Designing a minibinder against a PTS IIA subunit

Target sequence: MDKATELAFQLITLAGDAKSMAFEALADARKKDFVSAENKIKQCDEKIKEAHKVQYELLSRECSGTCDVTINFMMVHAQDHVMTTILAKDIVEEQILLRKELCDL

Starting binder sequence: GPLSPAERQRQILSGIFVTFMAGVSEVKARMEAARQGETDPAVLRQRIEANFKSRLENFRSALPEGDEDADRLVALIDRLFEELMAQ

The predicted pose of the binder on its target:
């Protein structure tokens, strides 16, 4: 398996783990356990940092002469996974804020 | 000057990364604006830019300190984002 494919799979796995943490944080927020929700957001952020290190390796690789459409699709797809994870985390953070405000009414 | 094929491919892949990150930054900015009741398009644009720059800083902070290749990549990403926002 070539290195770009390995990095793409690593990125997908890291993004999936982070996304699971974001959804667990959402479940905690629904139960008004905001301390646990925020802690899981921090864990999600740490996974995103790990993913950024892998993204750096992907973006830094010299891919000249290896512009295989399949490899490029996998690399774009892996980046998409990271971005949807970041989006999920951002939405959960907004949910935490909104639910806190509603509790203070 | 003209880009080598490898440099061109790296720029294309970085551009795709920038468009994804810009899209996430826009959604975040719109959520922040909605929370505060802000409707001014100029303020929204400023929030998008601020959110993108913050994410780019977070990306850089995950990478080794003093890494000149990382600095060059971040500079490319920042330039591509500015080009995207100029449209």
């Amino acid at each position: 398996m070539d290195k770009a494919t390995e990095l793409a799979f690593q990125l997908i796995t890291l993004a999936g783990d982070a996304k699971s943490m974001a959804f667990e944080a959402l479940a905690d927020a629904r139960k008004k356990d905001f301390v646990s929700a925020e802690n899981k957001i921090k864990q999600c952020d740490e996974k995103i940092k790990e993913a950024h290190k892998v993204q750096y390796e992907l973006l830094s690789r010299e891919c000249s002469g290896t512009c295989d459409v399949t490899i490029n699709f996998m690399m774009v797809h892996a980046q998409d996974h990271v971005m949807t994870t970041i989006l999920a985390k951002d939405i959960v953070e907004e949910q935490i804020l909104l639910r806190k405000e509603l509790c203070d009414l | 000057g003209p880009l080598s094929p490898a440099e061109r491919q790296r720029q294309i892949l970085s551009g795709i990364f920038v468009t994804f990150m810009a899209g996430v930054s826009e959604v975040k900015a719109r959520m922040e604006a909605a929370r505060q009741g802000e409707t001014d398009p100029a303020v929204l644009r400023q929030r998008i830019e601020a959110n993108f720059k913050s994410r780019l800083e977070n990306f850089r902070s995950a990478l080794p300190e003093g890494d000149e290749d990382a600095d060059r990549l971040v500079a490319l990403i920042d330039r591509l984002f500015e080009e995207l926002m100029a449209q």

The target was the lactose/cellobiose-specific IIA subunit of a phosphotransferase system (PTS) from Erysipelotrichales, or possibly one domain of it. The site was largely helical. It ran from a patch around target H52, Y56 and L59, through a mostly nonpolar stretch including M75, V76, M83, I86 and L87, to the acidic D90, E93 and E94. The 87-residue binder laid its first helix along this surface, while its second and third helices and the loop between them gathered around target Y56.

All structures and binding outcomes here came from computer prediction, and none was measured. Edits were always to the binder, and each candidate was built from, and compared with, the best design so far.

1. With F to K at position 20 and E to K at position 49, predicted binding was improved. Binder F20 had rested on target V76, Q79, D80 and M83. The lysine kept its packing against D80 and M83 and added a salt bridge to D80, while binder K28 lost its bridge to target D90. Position 49 had no steady contact either way. Pairing the aspartate with a positive charge probably helped, though the edits were not tested separately. Both were carried forward.

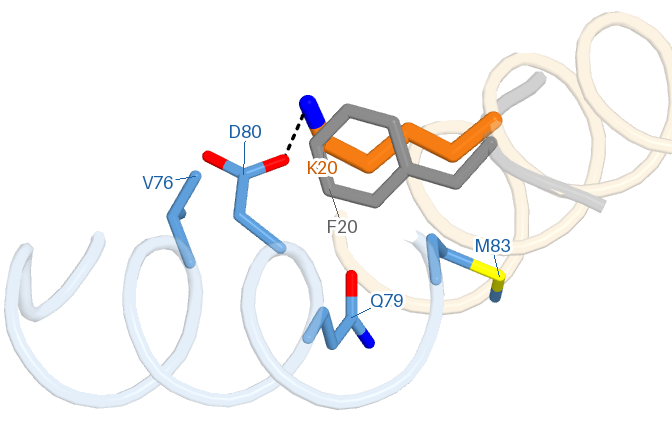
F to K at position 20 near target V76, Q79, D80 and M83, with the old side chain gray, the new one orange and target residues blue. The close-ups each come from a single predicted structure, whose polar contacts are dashed; the text counts only contacts that most of the models share.

2. A candidate with F to Y at position 17, A to L at position 70 and L to V at position 73 underperformed in silico. Binder Y17 kept target Q55 and M83, and the shorter V73 kept target Y56, but both lost target L59. Binder L70 made the same contacts as alanine, while D67 lost its hydrogen bond to target Y56. Uncovering the nonpolar L59 was a plausible cost. The edits were dropped.

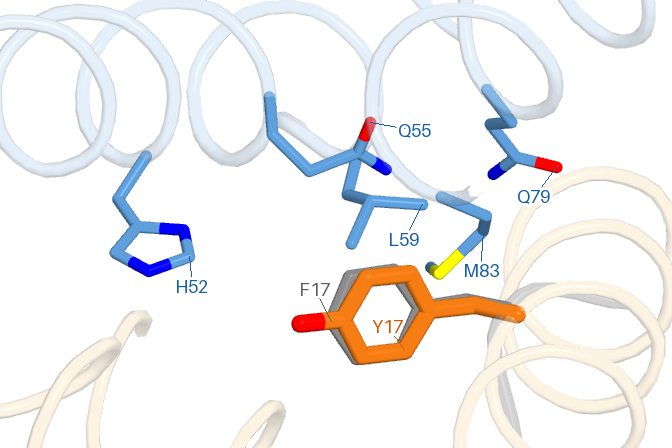
F to Y at position 17, with target H52, Q55, L59, Q79 and M83.

3. Combining K to Q at position 28 with L to I at position 73 was expected to reduce affinity sharply. Binder K28 had lain against target D90, whereas glutamine only grazed D90 and E94 and offered that acidic patch no positive charge. Binder I73 kept target Y56 and L59 and added S60, but F17 lost L59. Either the missing charge or a poorly fitting branched side chain could have been responsible, and neither edit was kept.

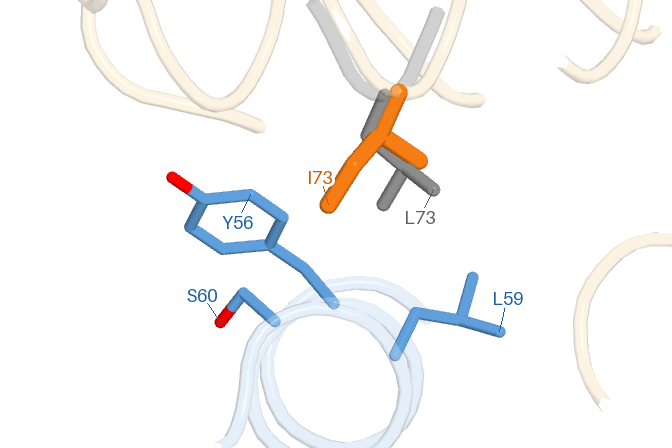
L to I at position 73, with target Y56, L59 and S60.

4. For M to W at position 21 and F to M at position 59, the predicted effect was negative. The tryptophan kept target M83 and reached H52. Binder M59 still touched target H52 and Y56, but had no ring to lay against those aromatic side chains. Binder L13 also lost target I71, and K20 lost its packing on target D80, suggesting a shifted first helix. The candidate was set aside.

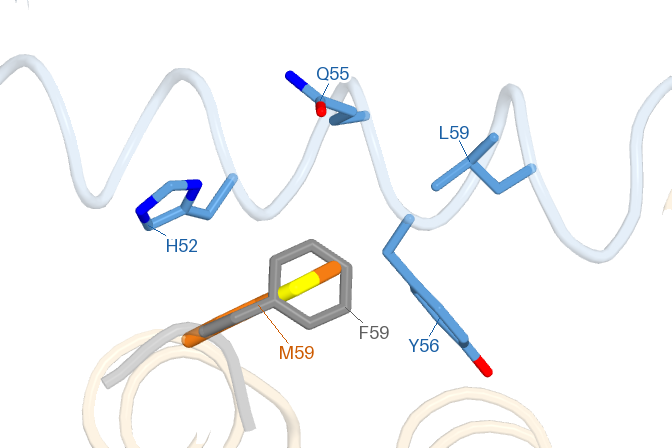
F to M at position 59, with target H52, Q55, Y56 and L59.

5. The candidate carrying S to A at position 25 and R to K at position 55 outperformed the best design so far in silico. Binder K55, in the second helix, kept the arginine's salt bridge to target D90 and also packed on I86, while binder V24 gained target L87. Position 25 made no steady contact, but alanine favors helices more than serine does and may have steadied the first helix. Both edits were retained.

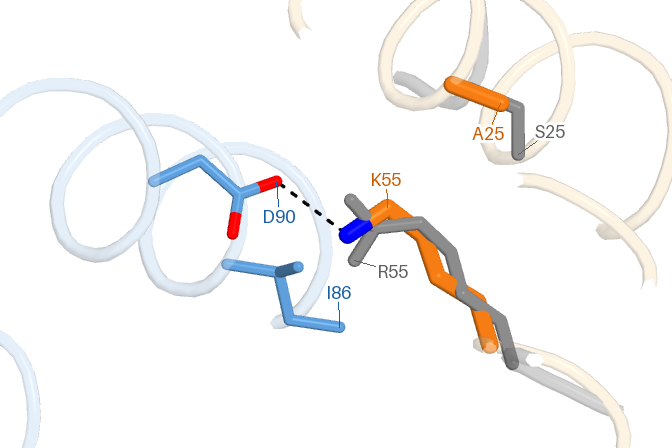
R to K at position 55 and S to A at position 25, with target I86 and D90.

6. After I to R at position 16 and M to I at position 31, predicted binding was greatly reduced. Binder I16 had covered target V76, and M31 had stretched across target D90, I91 and E94. The new complex could not be placed with confidence, so its contacts were unknown. A charge beside V76, or a shorter, branched side chain at 31, might have spoiled the fit. Both edits were discarded.

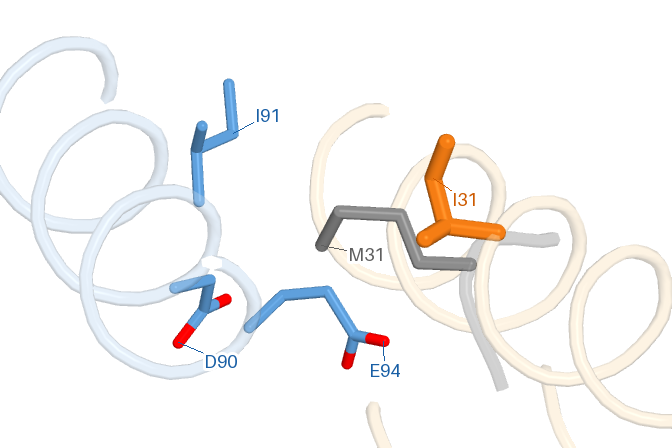
M to I at position 31, with the variant laid onto the earlier design's pose beside target D90, I91 and E94.

7. Changing Q to M at position 9 and L to F at position 63 had a strongly negative predicted effect. Binder M9 traded target V69 and I71 for C67. In the binder's loop, F63 touched target K53 as well as Y56, but binder D67 and A70 lost their hydrogen bonds to Y56, and A70 lost its packing there. The larger ring may have crowded its neighbors off the tyrosine. Neither edit survived.

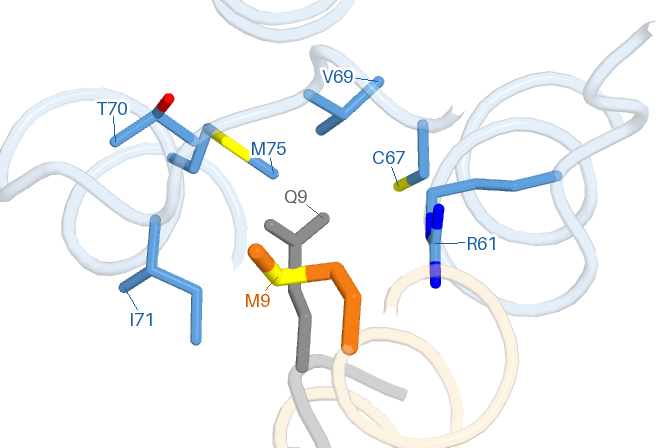
Q to M at position 9, with target R61, C67, V69, T70, I71 and M75.

8. With K to R at position 20 and V to M at position 24, the design underperformed badly in silico. Binder R20 preserved the salt bridge to target D80, and M24 met target M83, I86 and L87 just as valine had. Nearby, however, binder M21 lost target M83 and K55 lost target I86. The longer methionine may have wedged the surfaces apart. The pair was rejected.

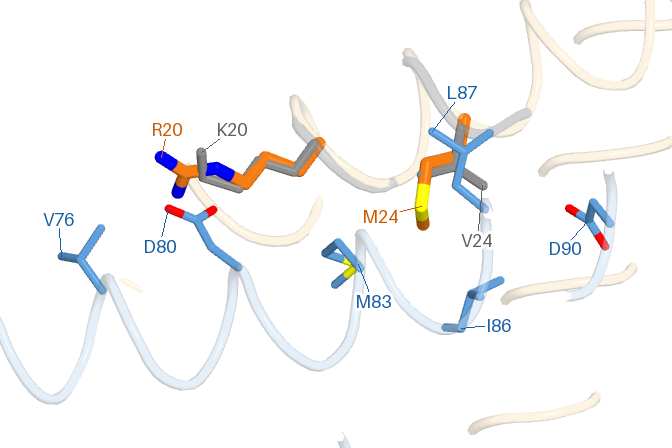
V to M at position 24 and K to R at position 20, with target V76, D80, M83, I86, L87 and D90.

9. Together, M to V at position 21, R to K at position 35 and D to I at position 67 were expected to reduce affinity substantially. Binder K35 still formed a salt bridge with target E94. The smaller V21 kept target M83 but lost I86, and I67 could not supply the aspartate's hydrogen bond to target Y56. Binder K28 also lost a bridge to target E93. The damage was probably spread over several places, and no edit was kept.

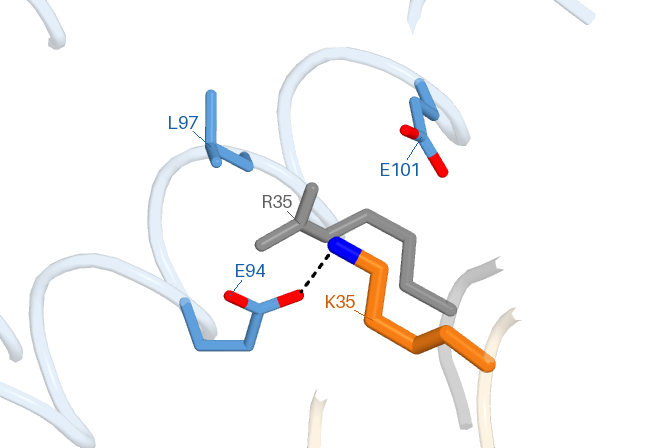
R to K at position 35, with target E94, L97 and E101.

10. Predicted binding fell steeply with K to R at position 55 and F to S at position 59. The restored arginine matched the lysine's contacts with target I86 and D90. Binder S59 remained against target H52 and Y56, but serine offers far less surface than a phenyl ring, which made it the likelier cause. Binder K28 also came close to target K89, a like charge. Both edits were dropped.

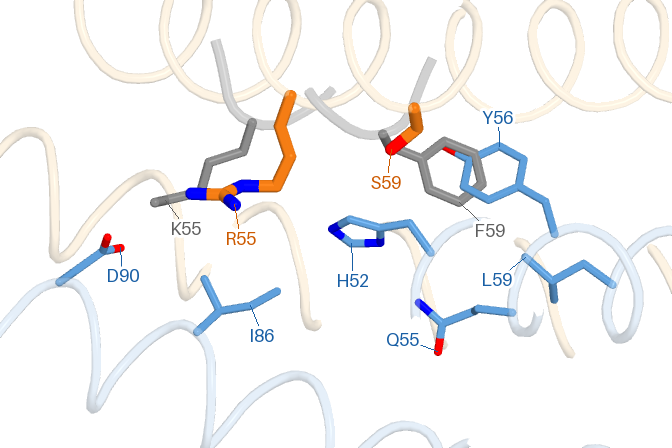
K to R at position 55 and F to S at position 59, with target H52, Q55, Y56, L59, I86 and D90.

11. Pairing K to R at position 20 with A to L at position 70 left predicted binding essentially unchanged. Binder R20 bridged to target D80 and packed on M83. Binder L70 kept its packing on target Y56 and its hydrogen bond, which used the backbone and so needed no particular side chain. Unless these edits offset each other, both were tolerated, pointing to M24 as the problem in candidate 8. The best design so far stood.

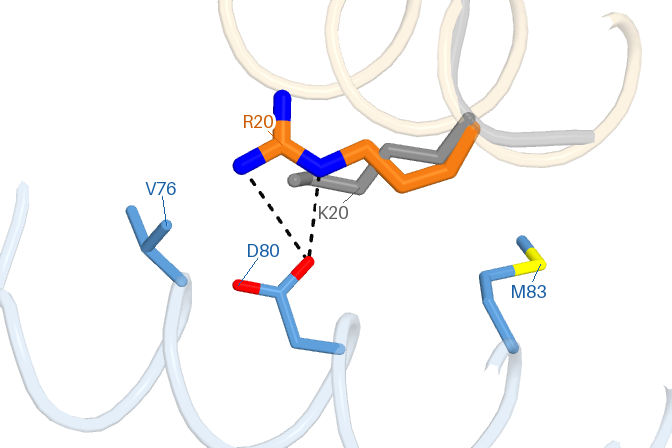
K to R at position 20, with target V76, D80 and M83.

12. The predicted effect of F to M at position 17 and L to N at position 63 was heavily negative. Binder M17 held target M83 but exchanged L59 for Q55, much as tyrosine had also lost L59. Binder N63 still touched target Y56, though with a polar group, and D67 lost its hydrogen bond there. Binder I16 left target V76. Poorer nonpolar cover seemed a likely explanation, and neither edit was adopted.

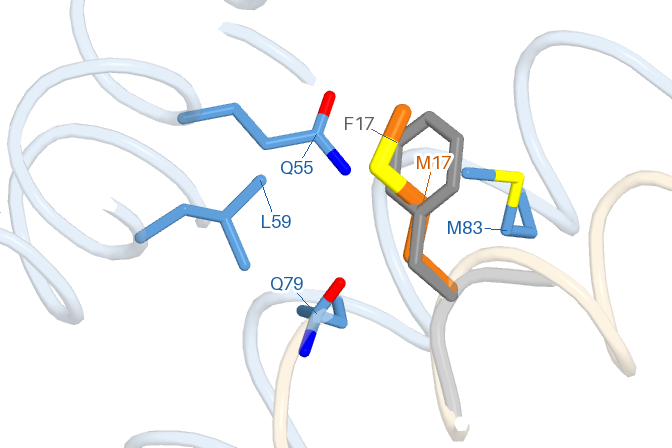
F to M at position 17, with target Q55, L59, Q79 and M83.

13. A candidate with A to L at position 6, S to N at position 14 and F to R at position 59 greatly underperformed in silico. Binder L6 lost target E62, and position 14 only brushed target L59 before and after. Binder R59 hydrogen-bonded to target H52 and Q55 but gave up Y56, while I16 lost target V76 and F17 lost target L59. The new polar contacts apparently did not repay the lost packing. The edits were abandoned.

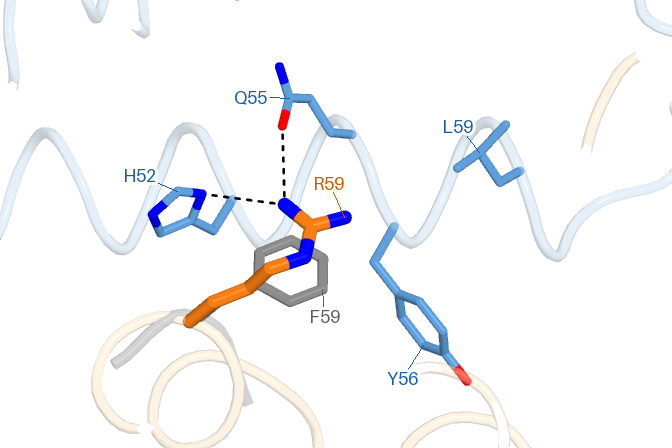
F to R at position 59, with target H52, Q55, Y56 and L59.

14. With R to V at position 10, L to Y at position 13 and K to L at position 55, predicted binding was reduced. Position 10 stayed at the fringe. Binder Y13 kept target I71 and M75, added L58, L59 and Q79, and hydrogen-bonded to M75 and Q79. But L55 lost the salt bridge to target D90, and binder V24 lost target I86 and L87. Those losses may have masked any benefit from tyrosine. None of the edits was retained.

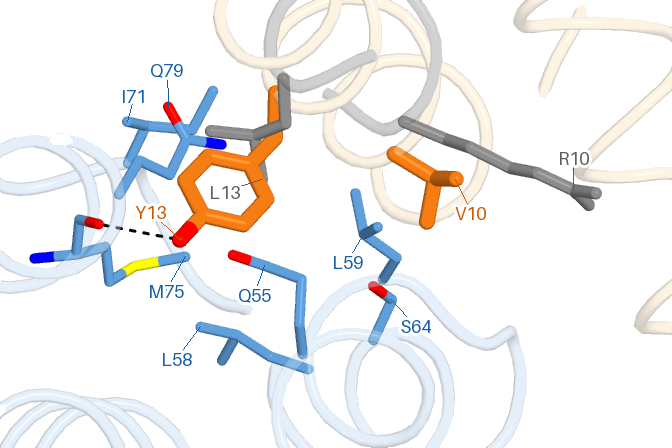
L to Y at position 13 and R to V at position 10, with target Q55, L58, L59, S64, I71, M75 and Q79.

15. Introducing A to K at position 6, F to N at position 59 and L to I at position 73 was expected to reduce affinity markedly. Binder K6 scarcely reached target E62, despite their opposite charges. Binder N59 hydrogen-bonded to target H52 but left Y56, and I73 again added target S60. Binder I16 and V24 lost target V76 and L87, respectively. Removing the ring at 59 was again a plausible cause, and the candidate was discarded.

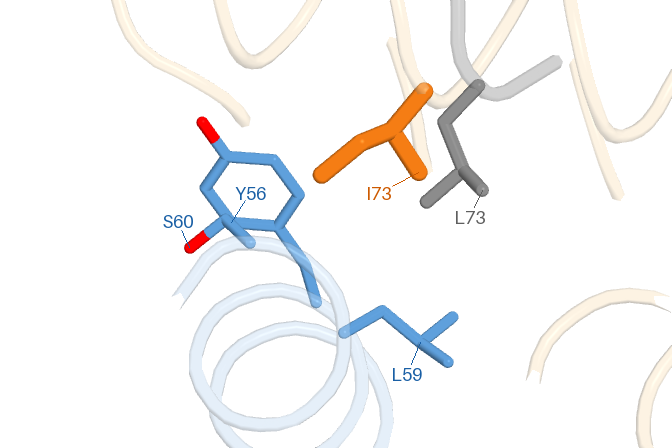
L to I at position 73, with target Y56, L59 and S60.

16. The edits R to Q at position 8, T to R at position 19 and N to T at position 58 had a positive predicted effect. Positions 8 and 19 had no steady target contact, and position 58 only skimmed target H52 before and after. Binder Q9 lost target V69. The contacts did not explain the gain. All three edits were carried forward.

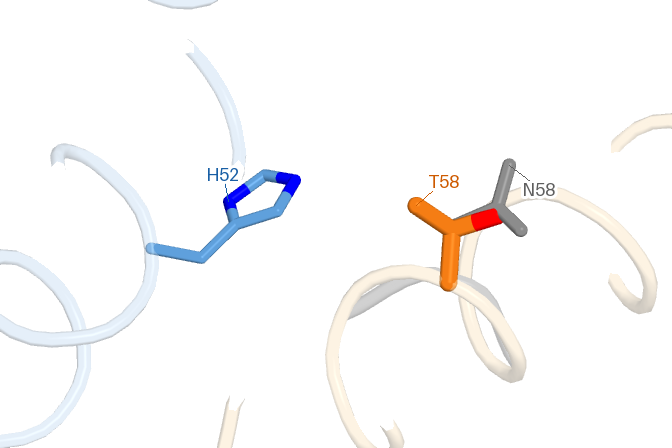
N to T at position 58, with target H52.

Candidate 16 was the best design overall, combining the edits of candidates 1, 5 and 16. Its predicted binding was far better than that of the start, and its interface was modelled with confidence.

Final binder sequence: GPLSPAEQQRQILSGIFVRKMAGVAEVKARMEAARQGETDPAVLRQRIKANFKSKLETFRSALPEGDEDADRLVALIDRLFEELMAQ

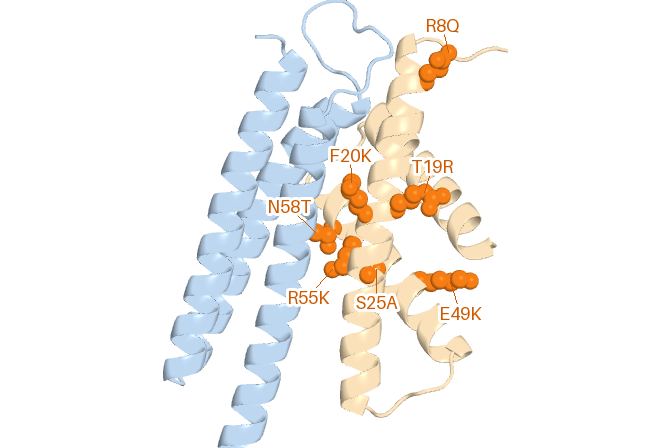
The final complex, with the target pale blue, the binder pale orange and side chains that differ from the start as orange spheres.

Because edits always came in groups, the lessons for single positions were inferences. The predictions favored a nonpolar face on the binder's first helix: L13 on target M75, I16 on V76, F17 spanning L59 and M83, M21 on M83, a compact V24 on M83, I86 and L87, V27 on L87, and M31 on I91. They also favored positive charges opposite the target's acids, with lysine or arginine at 20 for D80, K28 and K55 for D90, and R35 for E94.

Around target Y56, the predictions favored the binder's aromatic F59, which also met target H52, leucines at 63 and 73, and hydrogen bonds from binder D67 and the backbone at 70. Every candidate that replaced binder F17, M21, F59, L63 or L73 did worse. The changes to avoid appeared to be adding bulk at 24, removing the charge at 28 or 55, and trading packing on target Y56 and L59 for polar contacts.